Engineer: The target is thioredoxin from Mammaliicoccus: MKIIDSFDKLNEKIDAHAFTLIYVSSENCSVCKADHPIVQKMTEDYQIPAYEIVADQVPEAVGQLNLFTSPVVLLYYNQKEVHRQARIIDFDELQYRIEQITNL

The starting design is a 78-residue minibinder: GDLEARQIIEAFDRLLNQVEAGFAAGKPEEERAARNALKELFDRVAAEYDRIVAEIKDPKLRREFKSWFKIVKRILAQ

Here is the predicted structure of the unmutated complex.
């Protein structure tokens, strides 16, 4: 996943695609490190534009998107947040929601 | 039942925070000690996994517990 270093660039990516996944990590997050390859593989399997922000490095995104823990997975469809999971990600649910949206 | 599952989740979360704190401080002995404690808890939970899951009544808690178990398993596998 490409790392995005500003909230403005993040919004540009969300605006550029009908469907986008945002992975929010933080420094020194063992759950984030363990989940990263799973999220990466899922986005590759479904060919979803996917971007990562490191919350410590993008404080505007933290405030604007209410990112109070890590990791966070966000799904955007037509520039609207349609799914969110935080801290402990249920990947079966994430896969189901991706498939649901992909079949729209 | 549900109380036991919540107590296990809280213990997993506490031990993961200790692993992360040891890593962040550059203290590999503290990180390793926390990982060993996490593994000991994980092994006990794994031995009782089916019973614990069967006794959870709240479906959301059951999914959360299963997700916690999976992430702890992945972290311990490195």
């Amino acid at each position: 996943m490409k790392i995005i270093d500003s909230f403005d660039k993040l919004n540009e990516k969300i605006d550029a695609h009908a469907f986008t996944l945002i992975y929010v990590s933080s420094e020194n997050c063992s759950v984030c490190k363990a989940d990263h390859p799973i999220v990466q593989k899922m986005t590759e399997d479904y060919q979803i534009p996917a971007y990562e922000i490191v919350a410590d490095q993008v404080p505007e995104a933290v405030g604007q998107l209410n990112l109070f823990t890590s990791p966070v997975v966000l799904l955007y469809y037509n520039q609207k947040e349609v799914h969110r999971q935080a801290r402990i990600i249920d990947f079966d649910e994430l896969q189901y929601r991706i498939e649901q949206i992909t079949n729209l | 039942g549900d109380l036991e599952a919540r107590q296990i989740i809280e213990a997993f979360d506490r031990l993961l925070n200790q692993v992360e704190a040891g890593f962040a401080a550059g203290k590999p002995e503290e990180e390793r000690a926390a990982r060993n404690a996490l593994k000991e808890l994980f092994d006990r939970v794994a031995a009782e996994y089916d019973r614990i899951v069967a006794e959870i009544k709240d479906p959301k808690l059951r999914r959360e517990f299963k997700s916690w178990f999976k992430i702890v398993k992945r972290i311990l596998a490195q």

What does the site look like?

Analyst: On the target, it spans loop residues Asn28 and Cys29, a helical stretch from Ser30 to Ile38, and a loop carrying Arg87, Ile88 and Asp90. All structures and binding outcomes here are computed predictions, not measurements.

On binder helix 1, Asp13 forms a salt bridge with target Arg87, Glu20 meets Cys29 and Ser30, and Phe23 and Ala24 rest against Asn28. On binder helix 3, Trp68 lies against target Ile88, Ile71 against Val31, and Ile75 against Ser30 and Val31, while Arg74 pairs with Asp35 and touches Ile38.

Engineer: Is the binder edit Glu20Asp something I'd regret ordering?

Analyst: No, predicted binding improves greatly, and this mutant becomes the running best. Aspartate keeps glutamate's contacts, including the hydrogen bond to the backbone of target Ser30, and adds a hydrogen bond to that serine's side chain and contact with target Asn28. Being one carbon shorter, it probably holds its carboxylate in a better position for these polar groups.

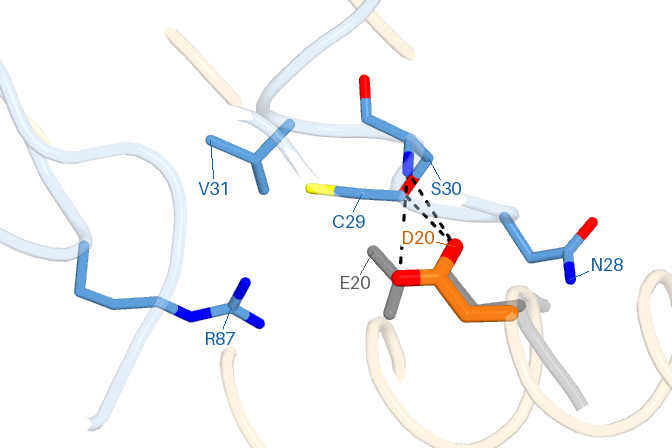
Glu20Asp is shown with the old side chain in gray, the new one in orange, and target residues, including Asn28, Cys29 and Ser30, in blue. In every panel, a dashed line is a polar contact in that particular model; the text goes by what most predictions agree on, which may be fewer bonds.

Engineer: If Ile71Lys were adopted, would it be worth keeping?

Analyst: No, predicted binding declines sharply. The lysine still touches target Val31, reaches Ile88 and forms a salt bridge with Asp35. However, binder Arg74 loses its own bridge to Asp35, and binder Ile75 loses contact with target Ser30. A charge seems poorly suited to this largely hydrophobic spot, even with a partner available.

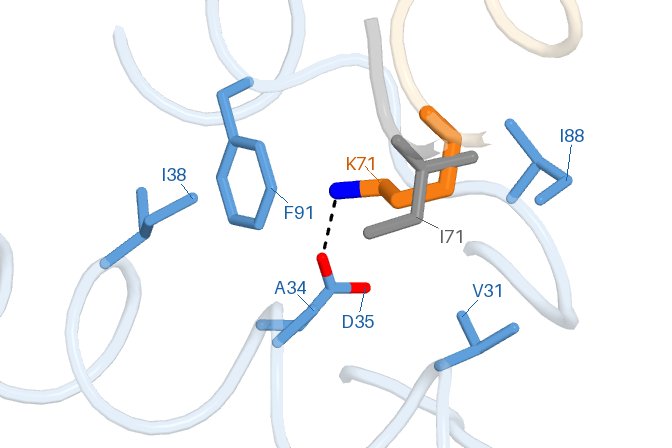
Ile71Lys is shown with target Val31, Asp35 and Ile88.

Engineer: Does Asp20Asn/Arg63Val impair binding?

Analyst: Yes, severely, according to the prediction. In the running best, Asp20 hydrogen-bonds to target Ser30, and Arg63 on helix 3 grazes target Asp90. The mutant cannot be placed reliably on the target, so its contacts are unknown, and neither edit can be blamed alone.

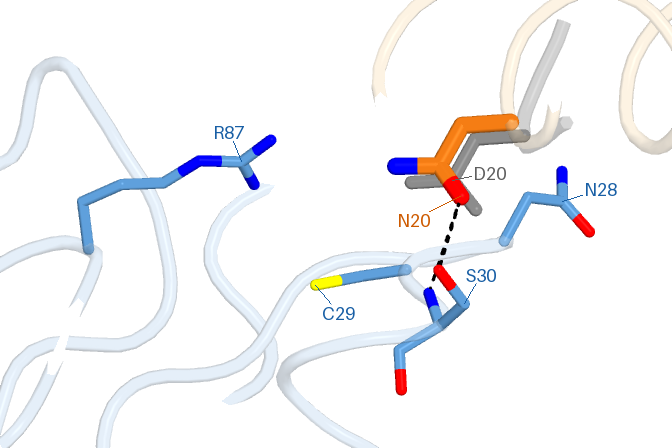
Asp20Asn is shown with target Asn28, Cys29, Ser30 and Arg87.

Engineer: True or false: Phe23Ala/Ile75Val strengthens binding.

Analyst: True, modelled binding improves, and both edits join Asp20 in the running best. Ala23 only brushes target Asn28, where phenylalanine packed, while Val75 keeps isoleucine's contacts with target Ser30 and Val31. Elsewhere, binder Leu16, Ile71 and Gln78 gain contact with target Val31, Ile88 and Ala34, respectively. Smaller side chains may let the helices settle closer, though the two contributions cannot be separated.

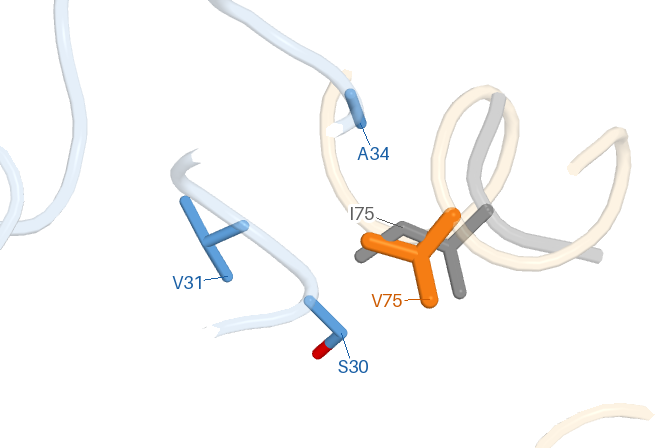
Ile75Val is shown with target Ser30, Val31 and Ala34.

Engineer: Is the Ile71Leu mutant predicted to be the better binder?

Analyst: No, it is predicted to be comparable, so Ile71 stays. Leucine sits against target Val31 and Ile88 just as isoleucine does. Given the lysine result, hydrophobic character appears to matter more here than exact branching.

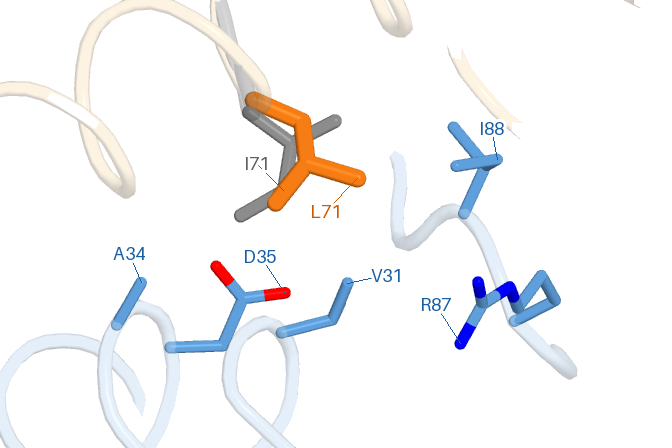
Ile71Leu is shown with target Val31, Asp35 and Ile88.

Engineer: Assess whether Ala23Ile/Lys70Leu damages binding.

Analyst: It doesn't; computed binding is stable, and the running best stands. Isoleucine makes fuller contact with target Asn28 than alanine does, without evident benefit to the mutant. Position 70, on helix 3, has no lasting target contact as either lysine or leucine.

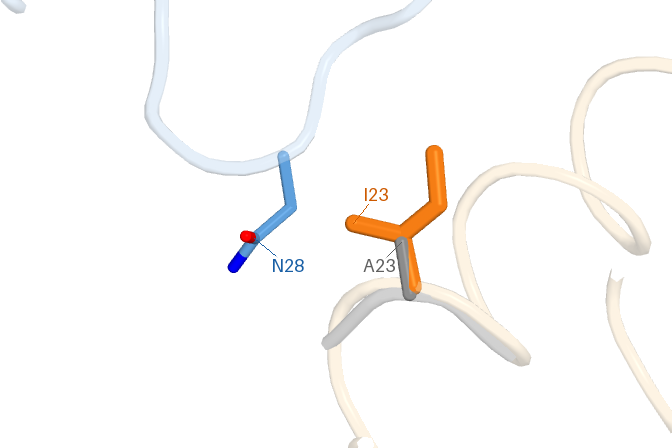
Ala23Ile is shown beside target Asn28.

Engineer: Would I regret ordering Leu16Lys/Lys70His?

Analyst: Probably; predicted binding gets much worse. Lysine at 16, on helix 1, still touches target Val31, and position 70 still makes no steady contact. But binder Asn17 loses its hydrogen bond to target Arg87, and binder Ile71 parts from target Ile88. Placing a charge against the nonpolar valine is a plausible cause, although this pair doesn't isolate it.

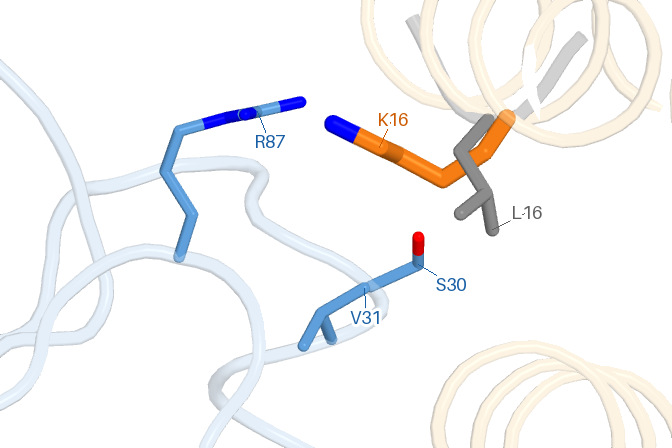
Leu16Lys is shown with target Ser30, Val31 and Arg87.

Engineer: Would Asn17Arg be worth keeping for binding purposes?

Analyst: Not especially; predicted binding barely changes, so Asn17 stays. This helix 1 edit replaces a hydrogen bond to target Arg87 with a positive charge close to that same arginine. That looks unfavorable, and the contacts don't explain why it is tolerated.

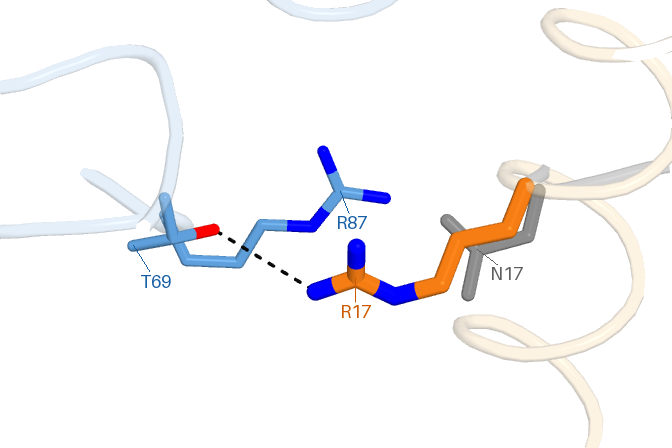
Asn17Arg is shown with target Thr69 and Arg87.

Engineer: Does Ser67Asn/Arg74Asp impair binding?

Analyst: No, it improves modelled binding, and both helix 3 edits enter the running best. Serine only skims target Ile88 and Asp90, whereas the longer asparagine rests against Asp90 and hydrogen-bonds to it. Asp74 gives up arginine's salt bridge with target Asp35 and just grazes Ala34 and Ile38. Binder Ile71 and Gln78 also lose their contacts with target Ile88 and Ala34. The new hydrogen bond may outweigh these losses, but the gain belongs to the pair.

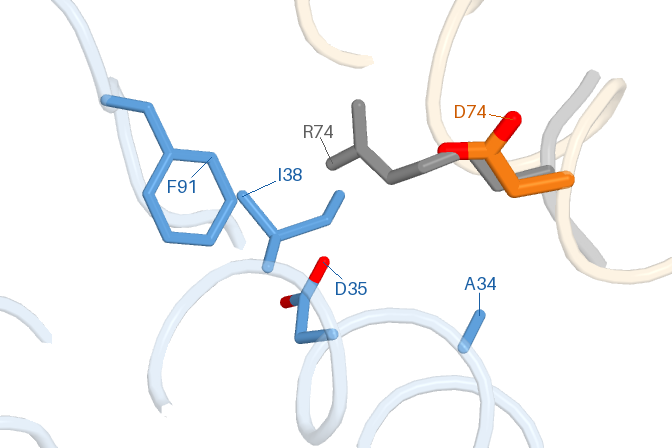
Arg74Asp is shown with target Ala34, Asp35 and Ile38.

Engineer: True or false: Leu16Arg strengthens binding.

Analyst: False; binding is expected to be far weaker. Arginine keeps leucine's contact with target Val31 but brings a positive charge near target Arg87, and binder Asn17 loses its hydrogen bond to that residue. Similar changes are tolerated with Asn17Arg, so the likelier problem is a charged side chain on a hydrophobic patch. That also fits the mutant containing Lys16.

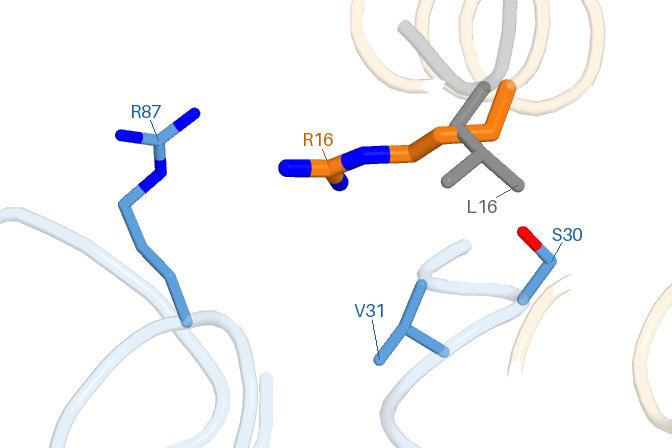
Leu16Arg is shown with target Ser30, Val31 and Arg87.

Engineer: Is Asp20Thr/Gln78Lys predicted to be the better binder?

Analyst: No, it is predicted to be far worse. In the running best, Asp20 and Gln78, the binder's C-terminal residue, both hydrogen-bond to the backbone of target Ser30. The mutant has no trustworthy bound arrangement. Threonine lacks the carboxylate and lysine lacks the amide, so either edit could disturb that region.

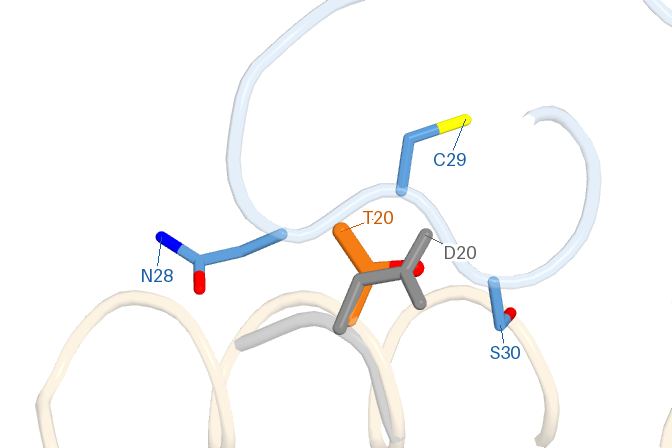
Asp20Thr, laid onto the earlier design's pose, is shown with target Asn28, Cys29 and Ser30.

Engineer: Assess whether Gln18Leu damages binding.

Analyst: It does; computed binding suffers. Neither the polar glutamine nor the hydrophobic leucine makes steady contact with the target from this helix 1 position, so the contacts leave the decline unexplained.

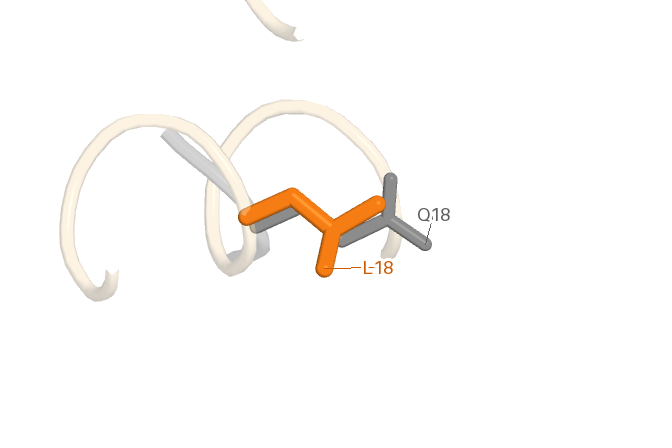
Gln18Leu is shown with no target residue close enough to be drawn.

Engineer: Is Arg63Gln/Lys70Leu an order I'd regret?

Analyst: Probably; predicted binding drops steeply. Arg63 forms a salt bridge with target Asp90 in the running best, while Lys70 has no steady target partner. The mutant's placement is too uncertain to read contacts from. Lys70Leu is tolerated alongside Ala23Ile, which points toward the lost charge at 63 without proving it.

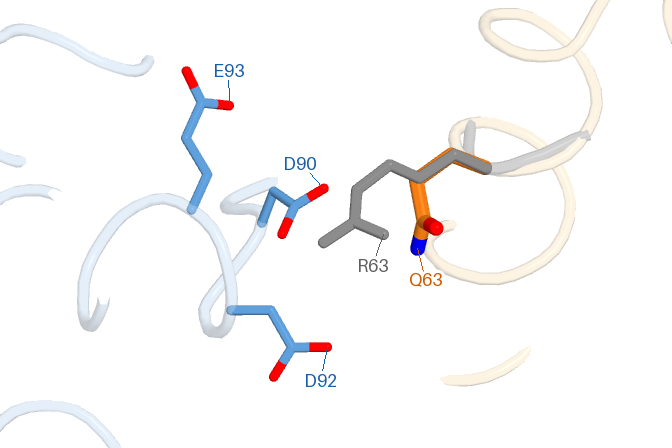
Arg63Gln, laid onto the earlier design's pose, is shown with target Asp90, Asp92 and Glu93.

Engineer: If Asp20Ser/Val75Leu were adopted, would it be worth keeping?

Analyst: No, modelled binding declines greatly. Both original residues meet target Ser30, Asp20 through hydrogen bonds and Val75 through packing, and no dependable pose emerges once they are replaced. Serine has less reach and no charge, while leucine adds bulk. Either or both could be responsible.

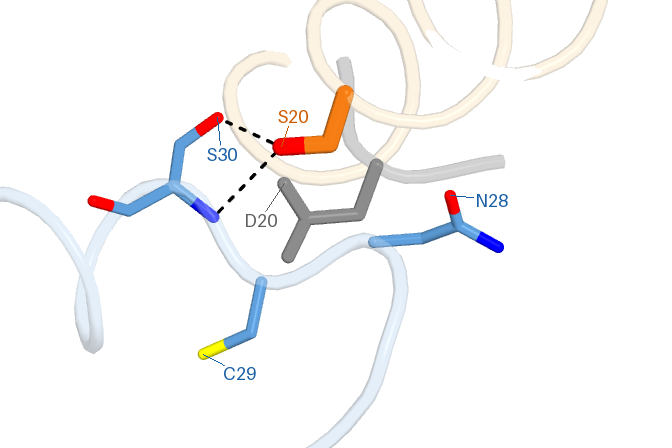
Asp20Ser is shown with target Asn28, Cys29 and Ser30.

Engineer: Does Lys70Tyr/Asp74Phe impair binding?

Analyst: Yes, predicted binding is impaired. Phenylalanine lies against target Ile38, which aspartate hardly reaches, and Tyr70, like lysine, finds no steady contact. Meanwhile, binder Gln78 loses its hydrogen bond to the backbone of target Ser30. The added hydrophobic contact apparently doesn't repay what the pair costs.

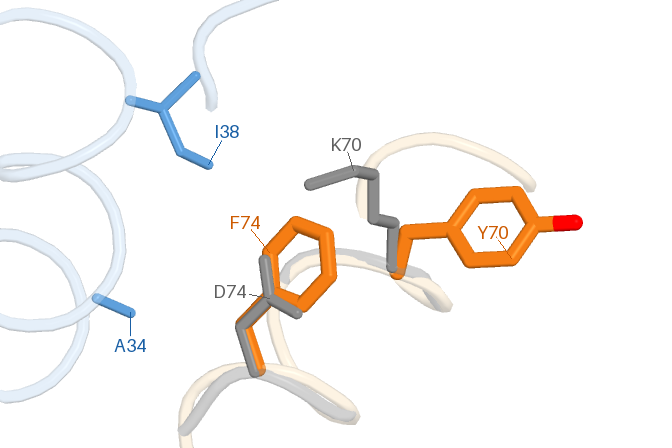
Lys70Tyr/Asp74Phe is shown with target Ala34 and Ile38.

Engineer: True or false: Asp20Asn/Asp74Asn strengthens binding.

Analyst: False; computed binding gets much weaker. Asn20 keeps the hydrogen bonds to target Ser30 and the contact with Cys29, but no longer lies against Asn28. Position 74 still only brushes target Ala34 and Ile38, and binder Gln78 trades its bond to target Ser30 for contact with Ala34. Both edits remove a negative charge while roughly preserving shape, so charge may matter, most plausibly at the closely engaged position 20.

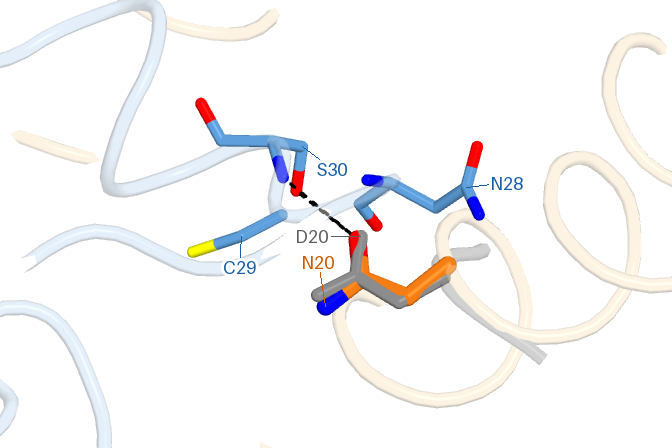
Asp20Asn is shown with target Asn28, Cys29 and Ser30.

Engineer: Is Ala24Tyr/Gln78Trp predicted to be the better binder?

Analyst: No, it is predicted to be much worse. Tyrosine touches target Asn28, as alanine does. Tryptophan lies against target Lys33 and Ala34 in place of glutamine's hydrogen bond to Ser30, and binder Ile71 regains contact with target Ile88. The added bulk or the missing hydrogen bond may outweigh the new packing.

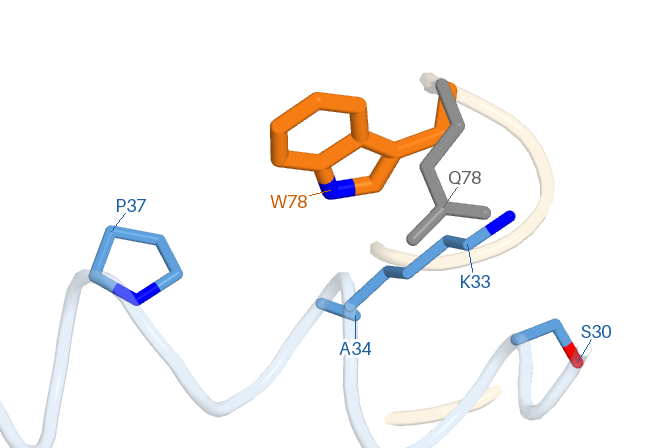
Gln78Trp is shown with target Ser30, Lys33, Ala34 and Pro37.

Engineer: Which design is best overall?

Analyst: The one carrying Glu20Asp/Phe23Ala/Ser67Asn/Arg74Asp/Ile75Val. It is predicted to bind far better than the start, and its interface is modelled with confidence.

Its sequence is: GDLEARQIIEAFDRLLNQVDAGAAAGKPEEERAARNALKELFDRVAAEYDRIVAEIKDPKLRREFKNWFKIVKDVLAQ

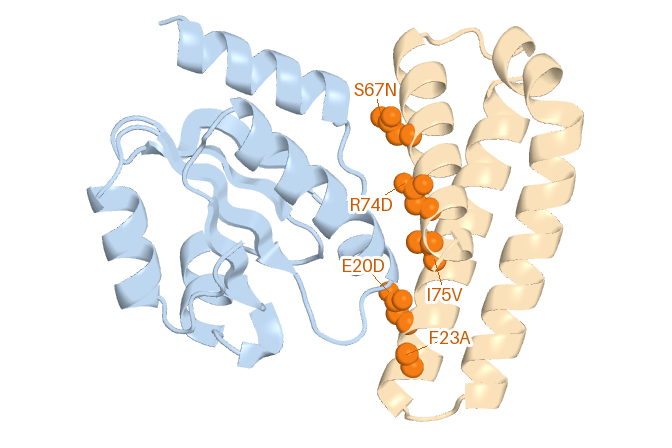
The whole final complex is shown with the target in pale blue, the binder in pale orange, and side chains that differ from the start as orange spheres.

Engineer: What does this target want from a binder?

Analyst: The predictions most clearly favor aspartate at binder position 20, hydrogen-bonded to the backbone and side chain of target Ser30. Glutamate fares far worse, as does every mutant with asparagine, threonine or serine there, though each of those carries a second edit.

They also favor aliphatic side chains around target Val31: leucine at binder position 16, isoleucine or leucine at 71, and valine at 75, whose gain comes together with alanine at 23. Binder Trp68 covers target Ile88 and binder Asp13 pairs with target Arg87, though neither is varied.

Around that patch, the favored design offers polar partners: binder Arg63 and Asn67 for target Asp90, and binder Gln78 for the backbone of target Ser30, all supported only by paired edits. The hydrogen bond from binder Asn17 and a salt bridge from binder position 74 appear dispensable.

The predictions argue against positive charge at binder positions 16 and 71, losing the carboxylate at 20, and leucine at 18. They also disfavor the aromatic pairs at 24 and 78 or at 70 and 74, even though these make new contacts with the target.